# Nanobody substitutions against a Tenacibaculum pentapeptide repeat protein

Target, a pentapeptide repeat-containing protein from Tenacibaculum (possibly a single domain of it): MNDYYDNETFKKVAFTNDQISRSDFDFCIFENCDFSDMHIVNSEFLECEFIDCNLSNTRLKESSFKEVHFYSSKLLGIKFYEIDPFLLKINFTDCQVDYSSFYQLKMQNFQFVNCSVKEVDFTEANLQFSYFDDCDLLGSIFEASDLRNVNFKTARNFSIDLESNRVEKAIFSKDNVANLLEKYKIKIVS

Starting nanobody: QVQLQESGGGLVQAGGSLRLSCAASGRTPWLINMGWYRQAPGKERELVATIYPNGITEYADSVRGRFTIARDNAKNTVYLQMNSLNPEDTAVYYCNALVFSARRDEDIDYWGQGTQVTVSS

Here is the predicted structure of the unmutated complex.
């Protein structure tokens, strides 16, 4: 039986693996907490917020994230494909998610706002209706991904092969649509 | 819980314009979309326009090109700009928010009270 926390704020708390694992957090806020290099095992986060937190290289195996928001947080090198996919819904604002993997993740409607999303693996991810608002996608991989209705209007530095991804109704701006042609090495002028 | 407050309805001559507003308040839920529906006397409520959090919009064929839906995330407000109005646009216009609730494992519709739009010849 997991420990249960409801409507609590954890500010600058130095959790141990045992204190954060096998715990159910409902409507909780984590502020300025450092989870880096930790293992959070079999925990549930329901309608939780993480603000100014460091989760870099955190192992999240078998933990679930249901309507979770990350603000101003570092999530470098996270293997998101290891989390419990049931009711998975996450948004990121002002975050760094570099070097993470969303391999094969069902991540429809995810919002990335003003995020660093560099060297991220989206191979075979379902990203339908997601938004990369003012995000830097340098080096990120989209292979066999479902990008239908994804908004890339303000995204930067992406490289997406239209033939290996589903892209129907995806949104690009006139300024960044040329990124889709980079592999052909053509010269584009105004 | 989400509460929706509409404004901006009224009487307008054919060919005129109106702008409806819908302000949302309450806890920030997982929003799927927001939109406008309308119901004319003796008819079923019908979708007019939808906007998704990522900015994608959808319109009923009868209003495409004349109506524009937009969202101001900072004010948590959705607008419907209605141009080139004709008498067939006369209806009560309802703001809608479709929200997912993980606690209930279901999609929940929230509705405003409605605002009357009347287009005279």
């Amino acid at each position: 039986m997991n420990d249960y926390y409801d409507n609590e704020t954890f500010k600058k708390v130095a959790f141990t693996n045992d204190q954060i694992s096998r715990s159910d957090f409902d409507f909780c806020i984590f502020e300025n907490c450092d989870f880096s290099d930790m293992h959070i095992v079999n925990s549930e986060f329901l309608e939780c917020e993480f603000i100014d937190c460091n989760l870099s290289n955190t192992r999240l195996k078998e933990s679930s994230f249901k309507e979770v928001h990350f603000y101003s947080s570092k999530l470098l090198g996270i293997k998101f494909y290891e989390i419990d996919p049931f009711l998975l819904k996450i948004n990121f604002t002002d975050c760094q998610v570099d070097y993470s993997s969303f391999y094969q993740l069902k991540m429809q409607n995810f919002q990335f706002v003003n995020c660093s999303v560099k060297e991220v693996d989206f191979t075979e991810a379902n990203l339908q209706f997601s938004y990369f608002d003012d995000c830097d996608l340098l080096g990120s991989i989209f292979e066999a991904s479902d990008l239908r209705n994804v908004n890339f209007k303000t995204a930067r530095n992406f490289s997406i092969d239209l033939e290996s991804n589903r892209v129907e109704k995806a949104i690009f701006s006139k300024d960044n649509v040329a990124n889709l042609l980079e592999k052909y090495k053509i010269k584009i002028v105004s | 819980q989400v509460q929706l407050q509409e404004s901006g309805g009224g009487l307008v001559q054919a060919g005129g314009s109106l702008r409806l507003s819908c302000a949302a308040s309450g806890r920030t839920p997982w929003l799927i979309n927001m939109g406008w529906y309308r119901q004319a006397p003796g008819k079923e409520r019908e979708l007019v326009a939808t906007i998704y959090p990522n900015g994608i919009t959808e319109y009923a064929d009868s209003v495409r090109g004349r109506f524009t839906i937009a969202r101001d995330n900072a004010k948590n407000t959705v607008y419907l700009q209605m141009n080139s109005l004709n008498p067939e646009d006369t209806a009560v216009y309802y703001c809608n928010a479709l929200v997912f609730s993980a606690r209930r494992d279901e999609d929940i519709d929230y509705w405003g009270q409605g605002t009357q739009v009347t287009v005279s010849s």

The site ran across the target's repeats. At one end, nanobody R27 (CDR1) and R103 (CDR3) met an acidic patch formed by target D26 and E47. In the middle, nanobody W30, F100 and A102 lay against the surface around target E67, L87 and K89. At the other end, CDR2 residues Y52, N54 and I56 gathered around target F129.

All structures were computed, and every statement about binding rests on a prediction of the interface, with nothing measured. Each mutant was built on and compared with the template, meaning the best design up to that point. Numbering is sequential along each chain rather than by an antibody scheme, and substitutions are always in the nanobody.

## N54V/I56W

This CDR2 pair was predicted to weaken binding. N54 had hydrogen-bonded to the backbone of target F129, S130 and N149, while I56 had packed against target F129, N149 and I171. The mutant could not be placed reliably. Valine cannot make side-chain hydrogen bonds and tryptophan is much bulkier than isoleucine, so either could have contributed.

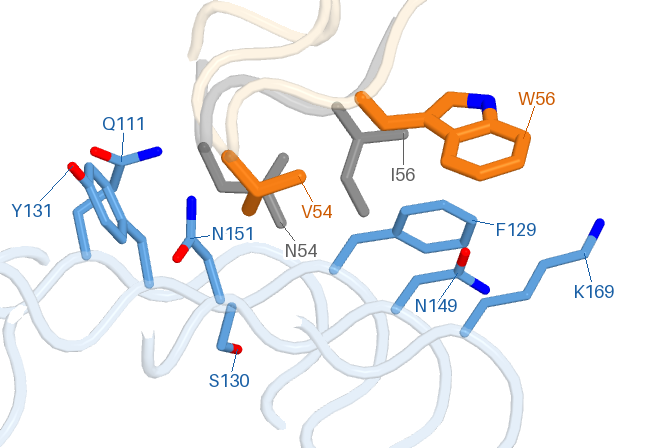
N54V/I56W near target F129, S130, Y131 and N149, with old side chains in gray, new ones in orange and target residues in blue. Only one of the repeated predictions is pictured each time, with dashes for its possible hydrogen bonds; the text follows the consensus of the predictions, so the two can differ.

## P29K

P29K was predicted to strengthen binding greatly. The CDR1 proline had made no consistent contact, whereas lysine formed a salt bridge with target E49, lay against target H69 and hydrogen-bonded to target Y71. Its long, positively charged side chain apparently reached a surface that had gone unused. R27 also gained a salt bridge with target E67, and A102 gained packing against target K66 and L87. This mutant became the template.

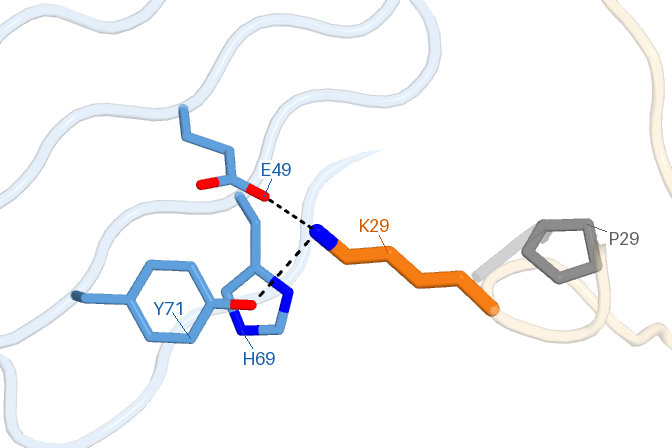
P29K with target E49, H69 and Y71.

## W30F/D105G

The computed effect of W30F/D105G was neutral. In CDR1, phenylalanine covered the same target residues as tryptophan (E67, V68, K89, I90 and N91), suggesting that a smaller aromatic ring could serve. In CDR3, glycine only grazed target L87, where D105 had packed, and K29 lost its contact with target H69. Neither substitution was kept at this stage.

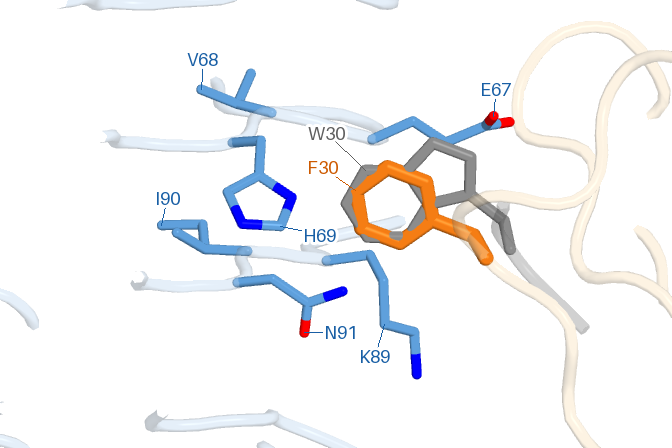
W30F with target E67, V68, K89, I90 and N91.

## E106G

E106G was computed to be highly unfavorable. The CDR3 glutamate had no lasting contact with the target, yet the mutant had no dependable binding pose. The contacts did not explain this result.

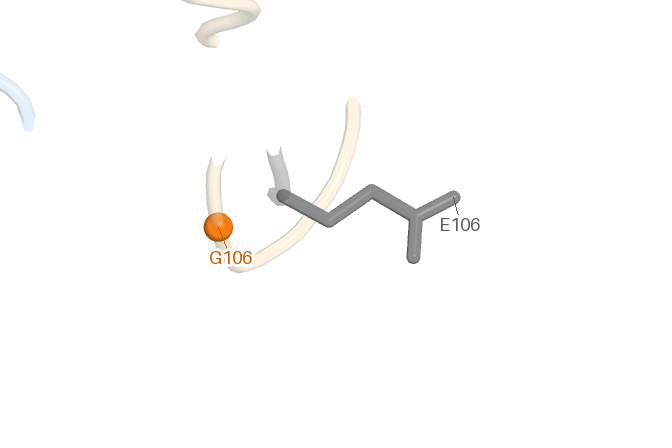
E106G, with no target residue near enough to be drawn.

## P53A

By the model, P53A was more likely to bind. This CDR2 proline had only brushed target Q111 and Y131, and alanine brushed Q111 alone, while I56 lost its packing on target F129. No new contact accounted for the gain, though removing the proline ring may have relaxed the backbone next to N54. The template became P29K/P53A.

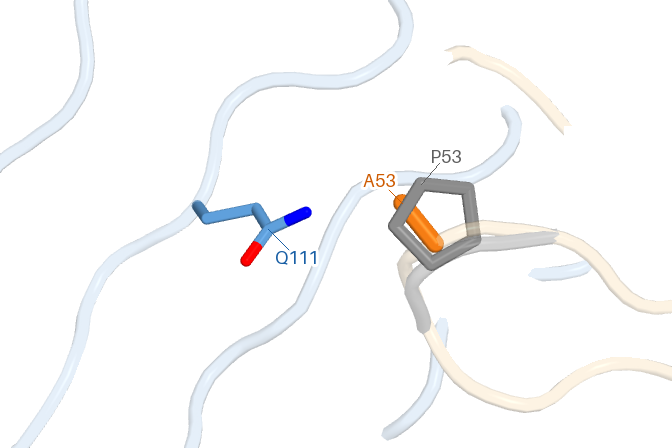
P53A beside target Q111.

## A102F

A102F was predicted to be severely damaging. The CDR3 alanine had sat against target K66, E67 and L87, with its backbone hydrogen-bonded to E67. With phenylalanine, no reliable pose emerged. The likely reason was a lack of room for a ring where the loop approached the target so closely.

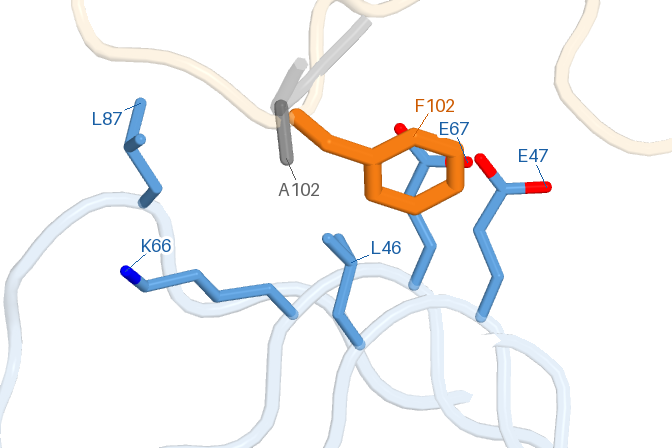
A102F laid onto the template's pose, with target K66, E67 and L87.

## R103A

Predicted binding was sharply impaired by R103A. The CDR3 arginine had formed salt bridges with target D26 and E47 and packed on target L46, and alanine retained only a glancing contact with L46. K29 also lost its contacts with target H69 and Y71. The arginine's reach and charge appeared to anchor this end of the interface.

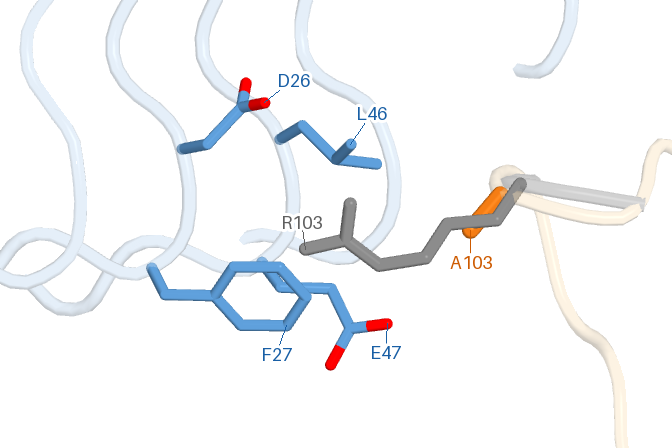
R103A with target D26, F27, L46 and E47.

## D105E

D105E was predicted to weaken binding substantially. Aspartate had packed on target L87, but the longer glutamate lay against target F86 instead, and A102 lost its packing on target K66 and L87. As the charge was unchanged, the extra length probably disturbed the seating of CDR3.

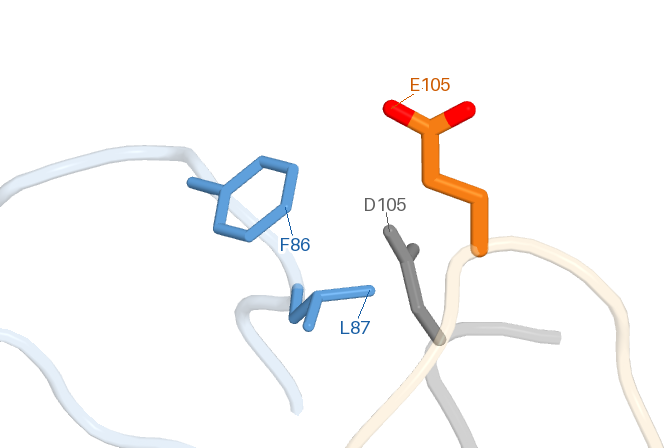
D105E beside target F86 and L87.

## N54H

The N54H mutant was far less likely to bind, according to the model. Besides its hydrogen bonds to the target backbone, N54 had packed among target F129, Y131 and N151. Histidine left the complex without a trustworthy pose. Although it is polar too, its larger ring probably could not reproduce the amide's geometry in this space.

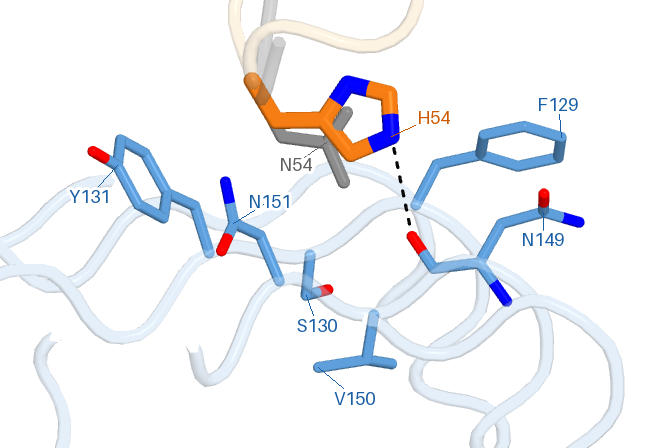
N54H among target F129, S130, Y131, N149 and N151.

## D105G/E106G

Together, D105G and E106G were predicted to improve binding. D105 had packed on target L87 and E106 had made no steady contact, while both glycines just skimmed L87. The contacts offered no explanation, though a more flexible, less acidic CDR3 may have settled more easily.

E106G alone had been computed to be highly unfavorable before P53A was present, so its effect seemed to depend on the surrounding sequence. Neither glycine could be credited separately. The template became P29K/P53A/D105G/E106G.

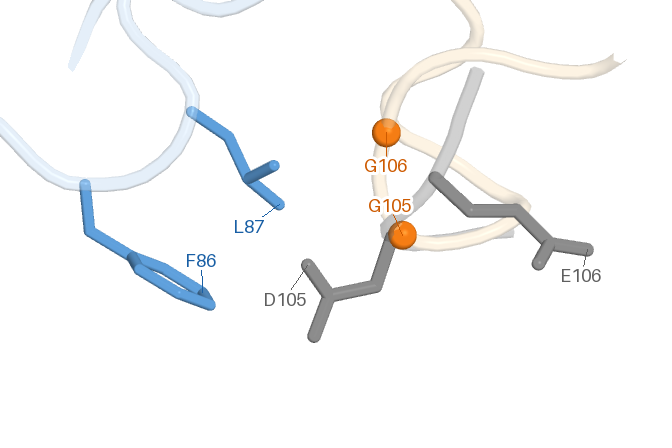
D105G/E106G near target F86 and L87.

## R27W/F100W

R27W/F100W was computed to be unfavorable. In this template, CDR1 residue R27 only grazed target E47 and E67, and tryptophan there found no consistent contact. In CDR3, W100 packed on target E67, L87 and K89 just as F100 had, while K29 lost its contact with target H69. The cost could have come from removing a positive charge near acidic residues, from the added bulk, or from both.

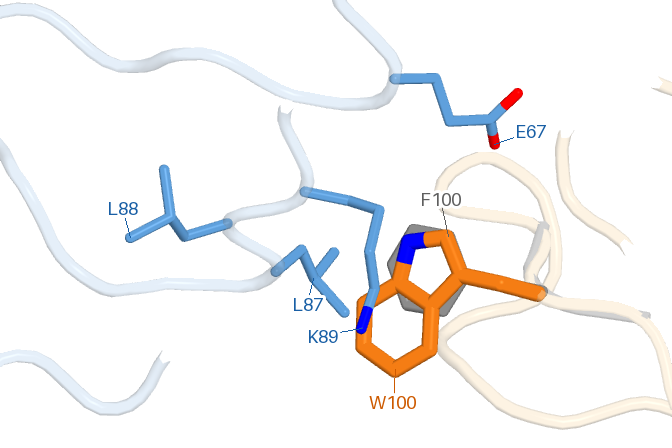
F100W with target E67, L87 and K89.

## F100Y

F100Y was predicted to impair binding. Tyrosine kept the packing on target E67, L87 and K89 and added a hydrogen bond to the backbone of L87, so the contacts alone did not explain the loss. That bond may not have repaid the cost of taking the hydroxyl out of water.

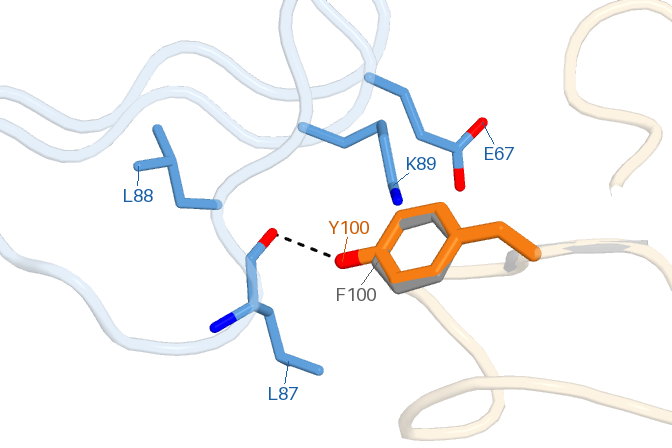
F100Y with target E67, L87, L88 and K89.

## S101R

The model rated S101R as strongly damaging. Like the CDR3 serine it replaced, arginine hardly touched target E67, and it formed no salt bridge there. Meanwhile R103 lost its salt bridge with target E47, and K29 its packing on target H69. The large side chain seemed to unsettle existing contacts without supplying its own.

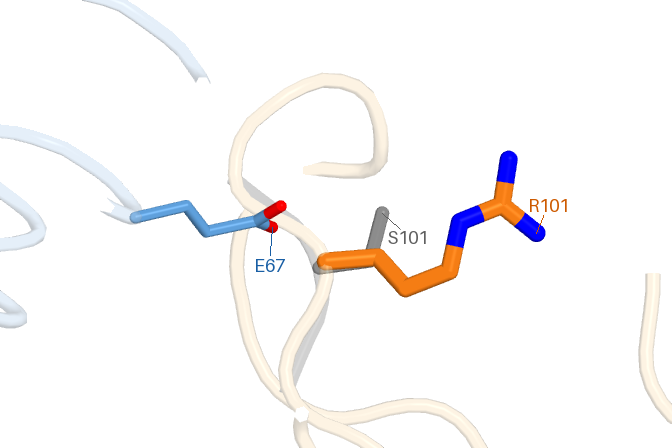
S101R beside target E67.

## I56V

I56V was predicted to be tolerated, with no clear gain. In this template, CDR2 residue I56 again packed on target F129, N149 and I171. The shorter valine kept N149 and I171 but gave up F129, suggesting that this contact was dispensable. The template kept isoleucine.

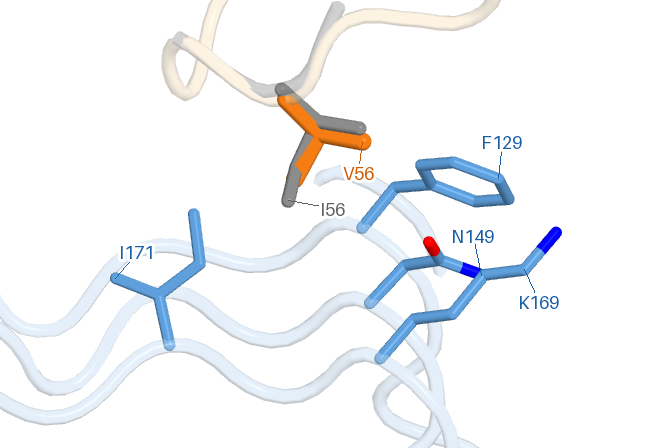
I56V with target F129, N149 and I171.

## Y52F

Predicted binding was essentially unchanged by Y52F. Both rings packed on target F129, so the hydroxyl of this CDR2 tyrosine appeared to contribute little. The substitution was not carried forward.

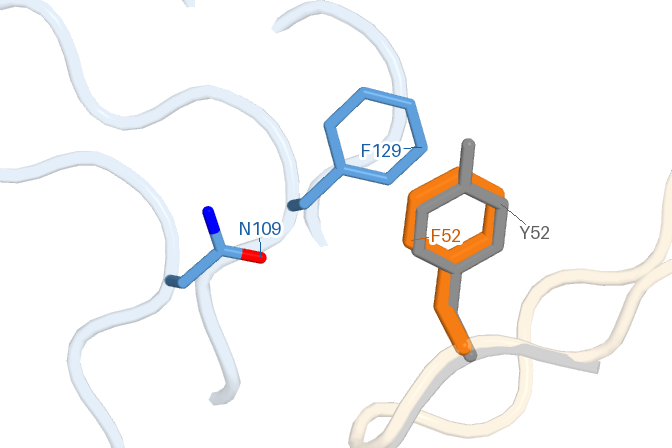
Y52F with target N109 and F129.

## I56K/S101L

I56K/S101L was computed to be very unfavorable. I56 had packed on target F129, N149 and I171, S101 had lightly touched target E67, and the mutant could not be positioned with confidence. Lysine put a charge on a largely nonpolar patch, and leucine added bulk where arginine had already fared poorly. Their effects could not be separated.

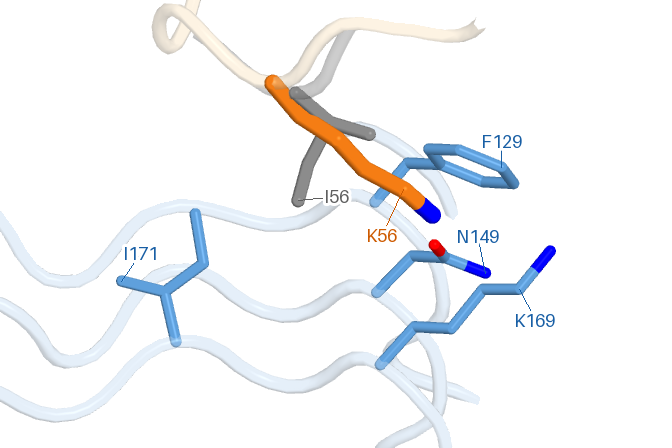
I56K laid onto the template's pose, with target F129, N149, K169 and I171.

## Y52W

Y52W made little difference to predicted binding. Tryptophan packed on target F129 as tyrosine had. Taken with Y52F, this suggested that the position accepted aromatic rings of different sizes. Tyrosine stayed in the template.

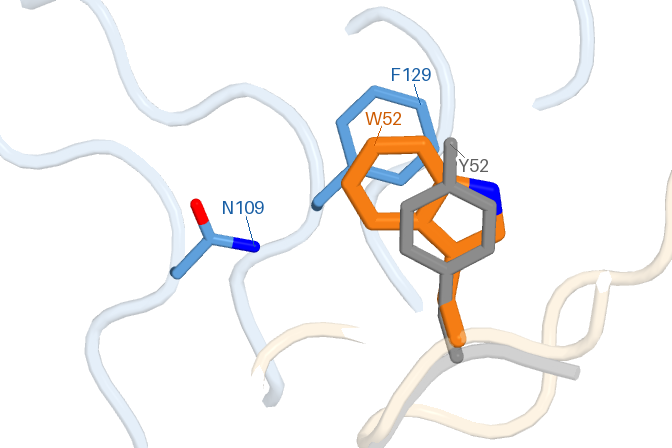
Y52W with target N109 and F129.

## N54V

On its own, N54V was predicted to weaken binding. Valine still packed on target F129 and Y131 and kept the hydrogen bond from its own backbone to target N151. However, it lost the hydrogen bonds to the backbone of target F129, S130 and N149. Since histidine was also unfavorable, the position seemed to need both the compact shape and the polar amide of asparagine.

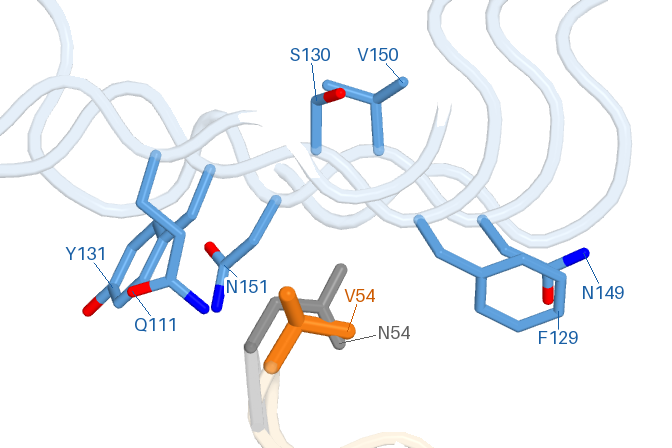
N54V among target F129, S130, Y131, N149 and N151.

## The final design and what the target favors

The best design was P29K/P53A/D105G/E106G. Its interface was modelled with confidence, and it was predicted to bind far better than the starting nanobody.

Final nanobody: QVQLQESGGGLVQAGGSLRLSCAASGRTKWLINMGWYRQAPGKERELVATIYANGITEYADSVRGRFTIARDNAKNTVYLQMNSLNPEDTAVYYCNALVFSARRGGDIDYWGQGTQVTVSS

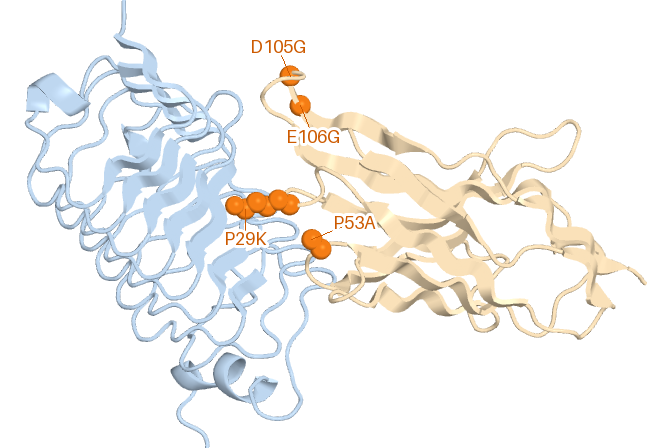
The whole final complex, with the target in pale blue, the nanobody in pale orange and the side chains that differ from the start as orange spheres.

The predictions favored long, positively charged side chains facing the target's acidic residues: K29 against target E49, H69 and Y71, and R103 against target D26 and E47. In the middle, they favored an aromatic ring at nanobody position 30, phenylalanine at 100, and small residues at 101 and 102, where CDR3 ran close to target E67. Around target F129, they favored asparagine at nanobody position 54 to bond with the target backbone, supported by an aromatic residue at 52 and isoleucine or valine at 56. Alanine at 53 and paired glycines at 105 and 106 were also favored, though they made little direct contact.

The changes to avoid, by these predictions, were removing R103, replacing N54, adding bulk at 101 or 102, adding a hydroxyl to F100, lengthening D105 to glutamate, and introducing E106G without the other substitutions of the final design.